# Substitutions in an antibody Fv against an SMI1/KNR4 family protein

The starting design is a 239-residue antibody Fv, modelled with its three heavy-chain CDR loops and CDR-L3 resting against an SMI1/KNR4 family protein from Pseudomonadota.

Target sequence: MRRYHSHLGRDIVLTGGSARDLAPGQFGVLAIDGGAGGWSVVHKGPDGEVVELNNEMHFELPEEALGFVKELIGLMASEDPAA

Starting design: VH: QVQLVQSGAEVKKPGSSVKVSCKASGGSLDGYVAGWVRQAPGQGLEWVGSVIPRLNLTNYARKFQGRVTITADKSSNIAYMELTSLRFEDTAVYYCARIKVQWSSSSPGGYYVLGVVWGQGTTVTVSS VL: QSALTQPPSASGSPGQSVTISCTGTYNDVEFGDSLSWYQQHAGKVPKLMIFEVSKRPSGVPDRFSGSKSGNTASLTVSGLQAEDEADYYCSSFDIYRLKSVFGGGTKLTVL

Structure prediction before any mutation:
Amino acid sequence: MRRYHSHLGRDIVLTGGSARDLAPGQFGVLAIDGGAGGWSVVHKGPDGEVVELNNEMHFELPEEALGFVKELIGLMASEDPAA
Amino acid sequence: QVQLVQSGAEVKKPGSSVKVSCKASGGSLDGYVAGWVRQAPGQGLEWVGSVIPRLNLTNYARKFQGRVTITADKSSNIAYMELTSLRFEDTAVYYCARIKVQWSSSSPGGYYVLGVVWGQGTTVTVSS
Amino acid sequence: QSALTQPPSASGSPGQSVTISCTGTYNDVEFGDSLSWYQQHAGKVPKLMIFEVSKRPSGVPDRFSGSKSGNTASLTVSGLQAEDEADYYCSSFDIYRLKSVFGGGTKLTVL
Repeated sequence: MRRYHSHLGRDIVLTGGSARDLAPGQFGVLAIDGGAGGWSVVHKGPDGEVVELNNEMHFELPEEALGFVKELIGLMASEDPAA
Repeated sequence: QVQLVQSGAEVKKPGSSVKVSCKASGGSLDGYVAGWVRQAPGQGLEWVGSVIPRLNLTNYARKFQGRVTITADKSSNIAYMELTSLRFEDTAVYYCARIKVQWSSSSPGGYYVLGVVWGQGTTVTVSS
Repeated sequence: QSALTQPPSASGSPGQSVTISCTGTYNDVEFGDSLSWYQQHAGKVPKLMIFEVSKRPSGVPDRFSGSKSGNTASLTVSGLQAEDEADYYCSSFDIYRLKSVFGGGTKLTVL
């Protein structure tokens, strides 16, 4: 089952499948062993290259992985006055 | 305007460790990348490692893997770099830098470095 | 760690133009639009001169320009002035891998 999220104009795909479910530019939250092995986070680049974002550490819950991706997206869209 | 103030110069013996601090004032580290870059006498800039405090995410240059630890304390607004098993060739000025990254409007998933603020540098001298 | 290759030195007379190259060996120059150029005067901290390959931060004169072709980025300094004498570094940043790389640096001499 795939679930689609949009955060600050960037797409995040939650899937029990693989990174092949992602289009270029999308973030993925991928189940490992149907979720029993945890959840990983990835980004698919414009050329189709997939990069794991969490230094190979897995999240126990999918909402933790989703939160991690949302924080990364927000860091790059922040209008912090110090910036 | 944000400023990064680093801890003072250090003189260390081979085999020991050093921990350099980098405190932000007038702005936050939490929404940024904090990087560590060193420069040996007469040499170029060399990336040591980085942390994203908000994500507690770190990475290090392969050359330093196993000897360097980079941390950040979001509440105190301080980043740290600790380098262990010091060698003579670790003699350098160590800079912290706060890096703002921004989404590019030009390409899907593209981004760029929008701004960088540098600390004043910390001289670490390794001698016997 | 990927390398960015720069010539070790470059020179020109006042008023002339000089171009400094930066060539990626592992496609680092083409990784998004994250290629930057830094200027460093002796004893000073580096200063960001070009970001996103070709854009200038506020306060950087328009005689500094950047471009790229394939795996090679270029910094062009036109109308050379004495104060342009400095070391220049290209750099690439990868937010997804949280990784940075610098070129070896180019010492620009104004004759």

Binder residues carry H: or L: for the heavy or light chain, numbered sequentially along each, while target residues have no prefix. H:R54 and H:L55 meet a target helix around E71, and H:V101, H:W103, H:Y111 and L:I95 gather around M76. L:Y96 and L:R97 reach strand residues, including H43 and E49.

Every structure and change in binding here is predicted, not measured. Each mutant is made from the incumbent, the best design so far, and only improvements are carried forward.

## R to W at position L:97

L:R97, in CDR-L3, forms a salt bridge with E49 and rests against V51. If you try tryptophan here, what outcome do you anticipate?

A large decline in binding is predicted. The mutant cannot be placed reliably on the target, so its contacts are unknown. Probably the bulky, neutral ring is a poor replacement for the charge that pairs with E49.

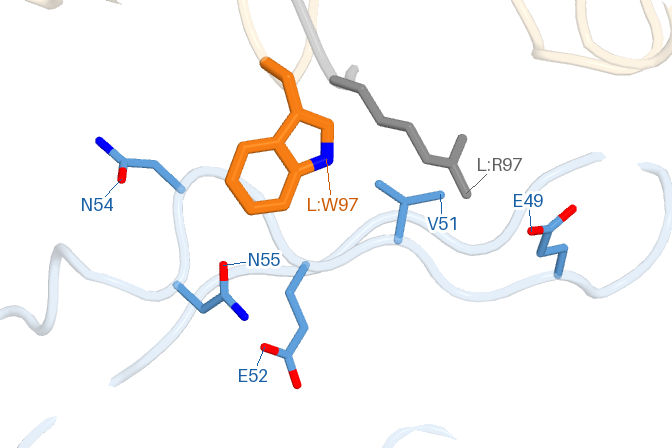
R to W at position L:97, with the old side chain gray, the new one orange, and target residues, including E49 and V51, blue. These views use one predicted model apiece and draw its polar contacts as dashes; the text counts only contacts that most of the models share.

## G to F at position H:109

H:G109, in CDR-H3, has no lasting contact with the target. How would you describe the impact of phenylalanine on binding?

Positive, by prediction, and this mutant becomes the incumbent. The ring lies against P24, G25 and P46. Prolines and glycine offer good surfaces for an aromatic face, so the gain plausibly comes from covering a patch the old residue cannot reach.

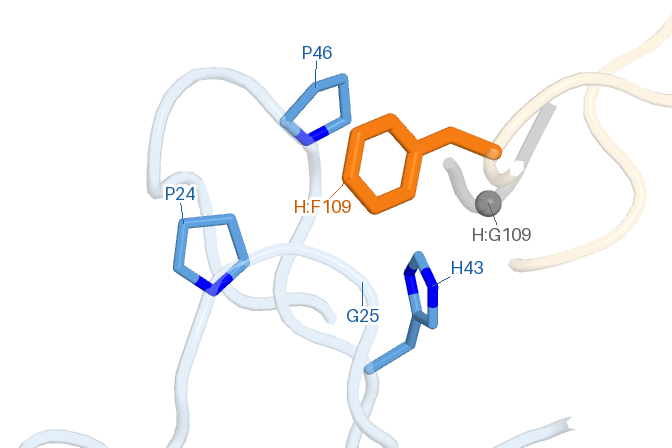
G to F at position H:109, beside target P24, G25, H43 and P46.

## W to K at position H:103

H:W103, in CDR-H3, nestles among R10, F27, I73 and M76. It hydrogen-bonds to the I73 backbone, and its own backbone bonds to that of M76. Would a lysine mutant bind better or worse than the incumbent?

Worse, as modelled. Lysine keeps the R10 contact and the backbone bond but gives up the rest. H:Y111 also leaves M76, and L:Y96 loses its hydrogen bond to H43. A slender cation apparently cannot fill this largely hydrophobic site.

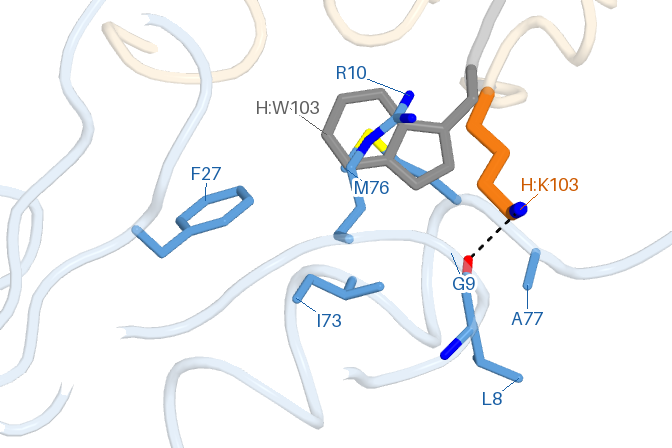
W to K at position H:103, among target R10, F27, I73 and M76.

## G to S at position H:26

H:G26, in CDR-H1, makes no consistent target contact. Would one expect a serine mutant to bind less well than the incumbent?

Yes, weaker binding is expected. Serine gains no contact, while H:K100 loses a hydrogen bond to the A77 backbone and L:Y96 loses contact with V51. Glycine may permit a loop shape that serine disfavors, but no direct contact explains the result.

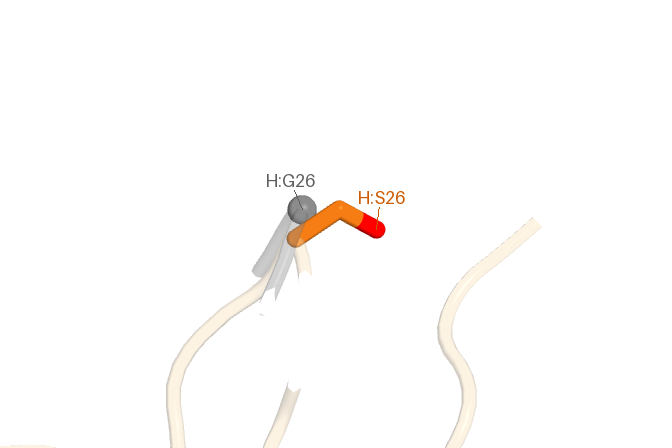
G to S at position H:26, with no target residue near enough to draw.

## A to V at position H:34

H:A34, also in CDR-H1, does not engage the target. Does a valine mutant outperform the incumbent?

Yes, it is predicted to bind better, and the substitution joins H:F109 in the incumbent. Valine does not engage the target either, although a hydrogen bond appears between L:N27 and D47. The effect is presumably indirect, perhaps through firmer packing beneath the loops.

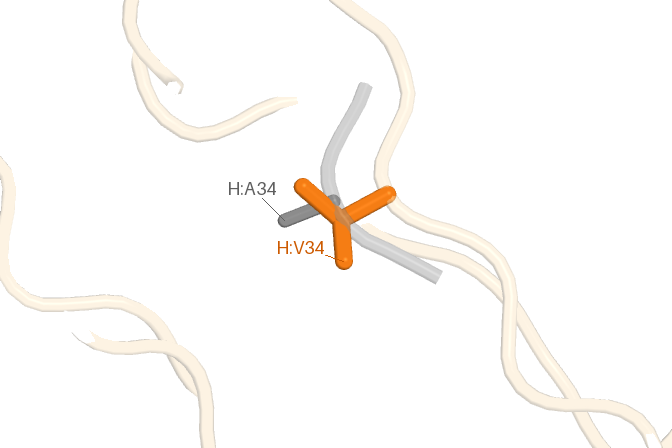
A to V at position H:34, with no target residue within drawing range.

## W to R at position H:103

H:W103 still contacts R10, F27, I73 and M76. What consequence does arginine have for binding?

Predicted binding becomes weaker. Arginine retains R10 and M76 and hydrogen-bonds to the backbone of target L8, but it loses F27 and I73 and brings a positive charge near R10. Surrounding contacts rearrange, with L:Y96 bonding to R10 instead of H43. As with lysine, lost aromatic packing is the likely cost, possibly compounded by repulsion.

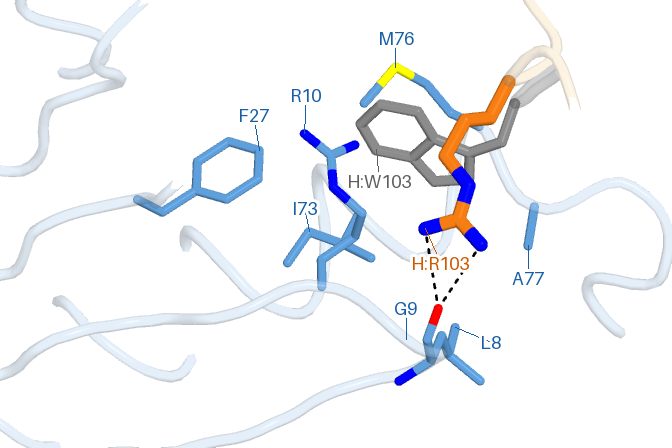
W to R at position H:103, among target L8, R10, F27, I73 and M76.

## R to N at position L:97

L:R97 pairs with E49 and leans on V51. If you try asparagine, what do you anticipate?

A steep decline in computed binding. Asparagine only grazes V51 and E52. Elsewhere, L:Y96 gains contact with target L72 and H:L57 parts from F68. The short, neutral amide cannot form the salt bridge, which probably accounts for the drop.

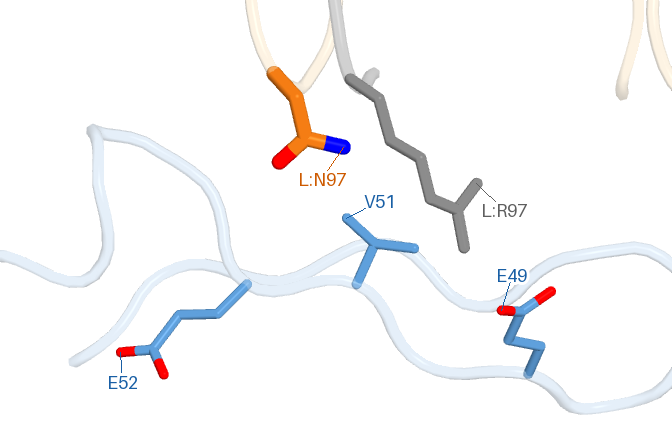
R to N at position L:97, near target E49, V51 and E52.

## P to D at position H:108

H:P108, in CDR-H3, hydrogen-bonds to R10 through its backbone. How would you describe the impact of aspartate?

Negligible, according to the prediction, so proline stays. The backbone bond persists, and no salt bridge with R10 appears. A contact made by the main chain seems to tolerate either side chain.

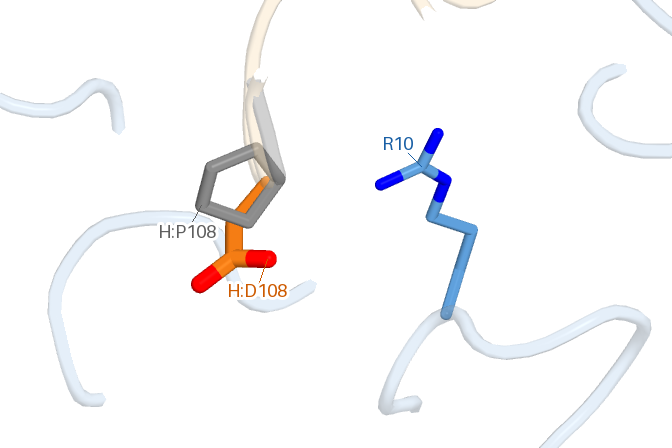
P to D at position H:108, beside target R10.

## R to F at position H:54

H:R54, in CDR-H2, forms a salt bridge with E71 in the starting design but only brushes it in the incumbent. Would a phenylalanine mutant bind better or worse?

Far worse, as predicted. The ring presses against E71 and L75, and H:I52 also reaches L75. However, H:Q102 loses contact with S78, and the hydrogen bonds from H:P108 to R10 and L:N27 to D47 vanish. Covering an acidic residue with a nonpolar ring may be costly and may shift the wider interface.

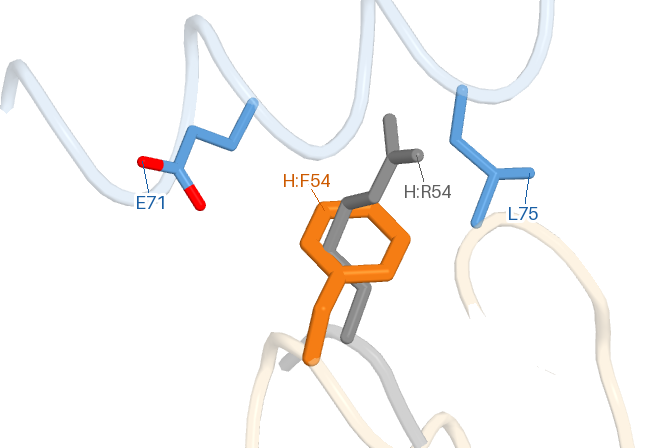
R to F at position H:54, beside target E71 and L75.

## Y to L at position L:96

L:Y96, in CDR-L3, lies against F27, H43, V51 and L53 of the target and hydrogen-bonds to H43. Would one expect a leucine mutant to bind less well?

Yes, much weaker binding is expected. Leucine touches only H43 and L53, without the hydrogen bond, and the bond from L:N27 to D47 also goes. The site appears to reward tyrosine's broad ring and hydroxyl, though this mutant cannot separate their contributions.

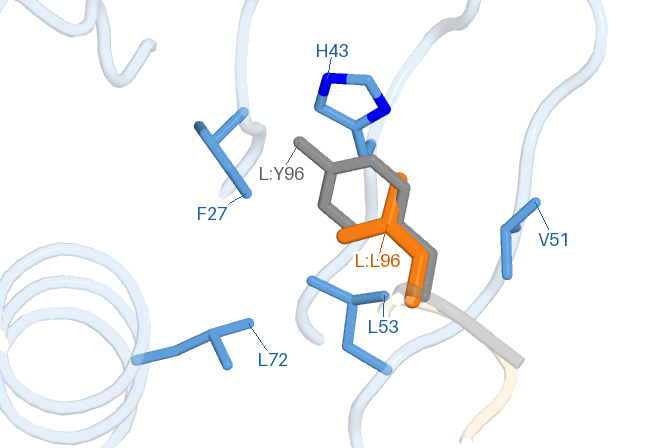
Y to L at position L:96, among target F27, H43, V51 and L53.

## V to I at position H:101

H:V101, in CDR-H3, sits against M76. Does an isoleucine mutant outperform the incumbent?

No, it underperforms in predicted binding. Isoleucine still meets M76, so the contacts offer no explanation. The space may be too snug for an extra carbon.

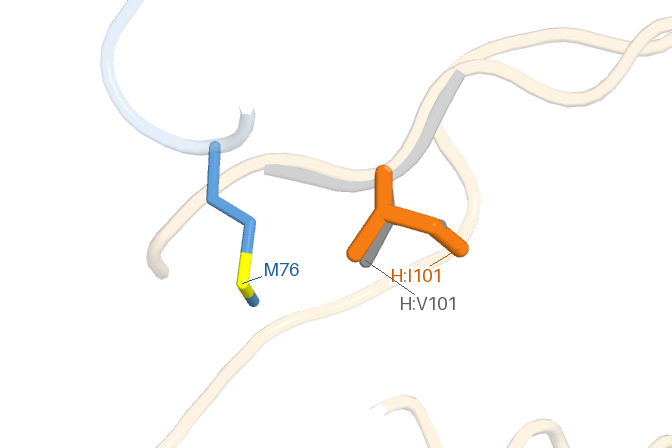
V to I at position H:101, beside target M76.

## T to N at position H:58

H:T58, in CDR-H2, makes a backbone hydrogen bond to N55 in a target loop. What consequence does asparagine have?

Essentially none is predicted, and threonine stays. The same bond forms, presumably because it depends little on the side chain.

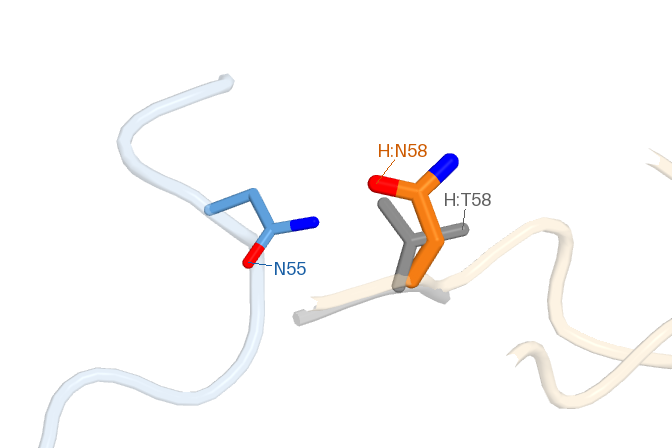
T to N at position H:58, beside target N55.

## V to D at position H:101

H:V101 makes its nonpolar contact with M76 on the target helix. If you try aspartate, what do you anticipate?

A large decline in predicted binding. No dependable model of the complex emerges, so new contacts cannot be assigned. A close-fitting, nonpolar site would explain both substitutions here, with a charge stripped of water costing more than extra bulk.

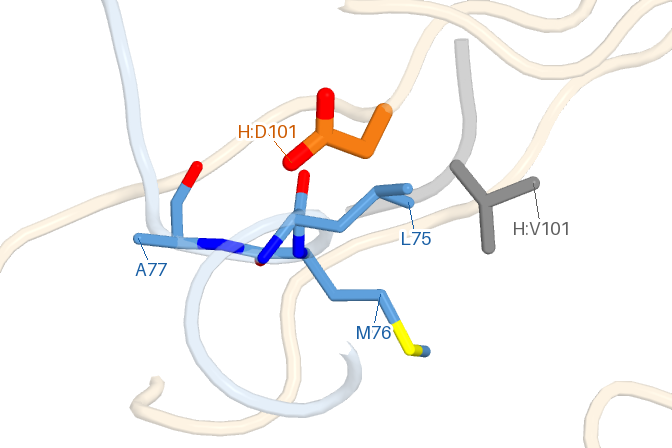
V to D at position H:101, overlaid on the incumbent's pose beside target L75, M76 and A77.

## R to S at position L:97

L:R97 still reaches E49 and V51. How would you describe the impact of serine?

Strongly negative, by prediction. Serine holds no persistent target contact, and L:N27 loses its bond to D47. Large aromatic and small polar replacements all fare badly, suggesting that arginine's charge and reach are what count.

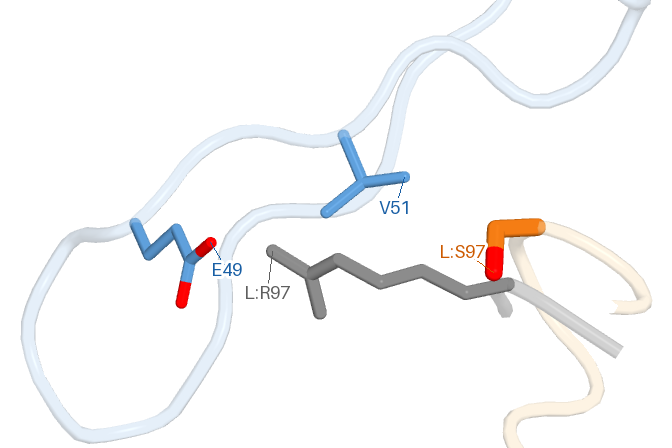
R to S at position L:97, near target E49 and V51.

## L to N at position H:57

H:L57, in CDR-H2, rests on F68 of the target helix. Would an asparagine mutant bind better or worse than the incumbent?

Better, as modelled, and it becomes the incumbent. Asparagine lightly touches N54, N55 and F68, while the hydrogen bonds from H:T58 to N55 and L:N27 to D47 disappear. An amide may suit the neighboring polar loop, but the contacts do not account for the gain.

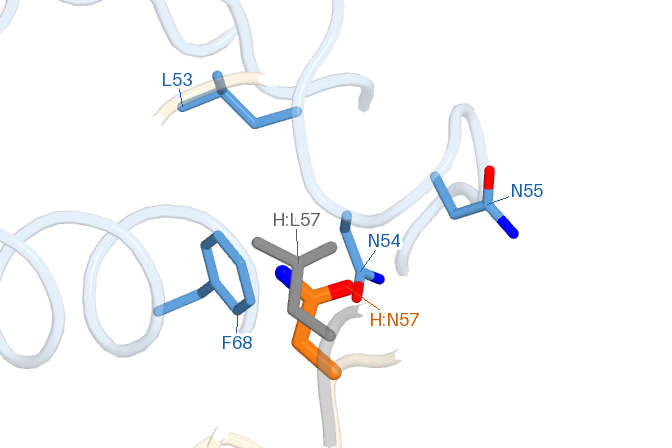
L to N at position H:57, near target L53, N54, N55 and F68.

## The final design

The best design combines G to F at position H:109, A to V at position H:34 and L to N at position H:57. It is predicted to bind far better than the starting design, with a confidently modelled interface.

Final design: VH: QVQLVQSGAEVKKPGSSVKVSCKASGGSLDGYVVGWVRQAPGQGLEWVGSVIPRLNNTNYARKFQGRVTITADKSSNIAYMELTSLRFEDTAVYYCARIKVQWSSSSPFGYYVLGVVWGQGTTVTVSS VL: QSALTQPPSASGSPGQSVTISCTGTYNDVEFGDSLSWYQQHAGKVPKLMIFEVSKRPSGVPDRFSGSKSGNTASLTVSGLQAEDEADYYCSSFDIYRLKSVFGGGTKLTVL

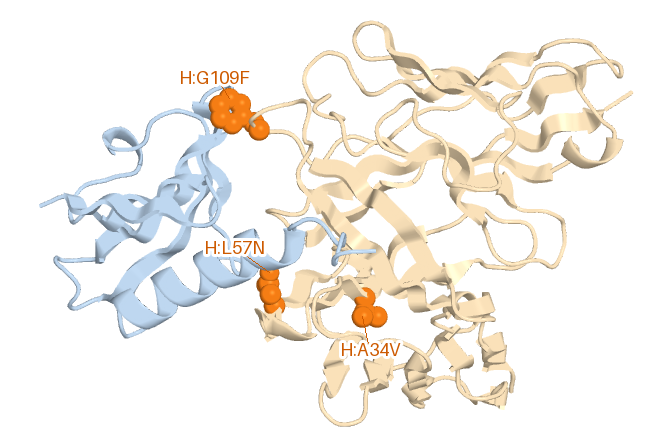
The whole final complex, with the target pale blue, the binder pale orange and the substituted side chains as orange spheres.

## What this target wants from a binder

The predictions favor a hydrophobic center around M76 and F27, with compact valine at H:101, tryptophan at H:103 and tyrosine at L:96, which also hydrogen-bonds to H43. Beside it, they favor a long, positive side chain at L:97 for E49, arginine over phenylalanine at H:54 near E71, and an aromatic ring at H:109 against P24, G25 and P46. H:L55, H:Y111 and L:I95 add packing along the helix, though no substitution tests them.

For less clear reasons, the models prefer glycine at H:26, valine at H:34 and asparagine at H:57. The backbone contacts at H:58 and H:108 tolerate the substitutions tried. The changes to avoid, on these predictions, are charge at H:101 or H:103, extra bulk at H:101, loss of the tyrosine ring at L:96, and neutral replacements for the arginines facing E49 and E71.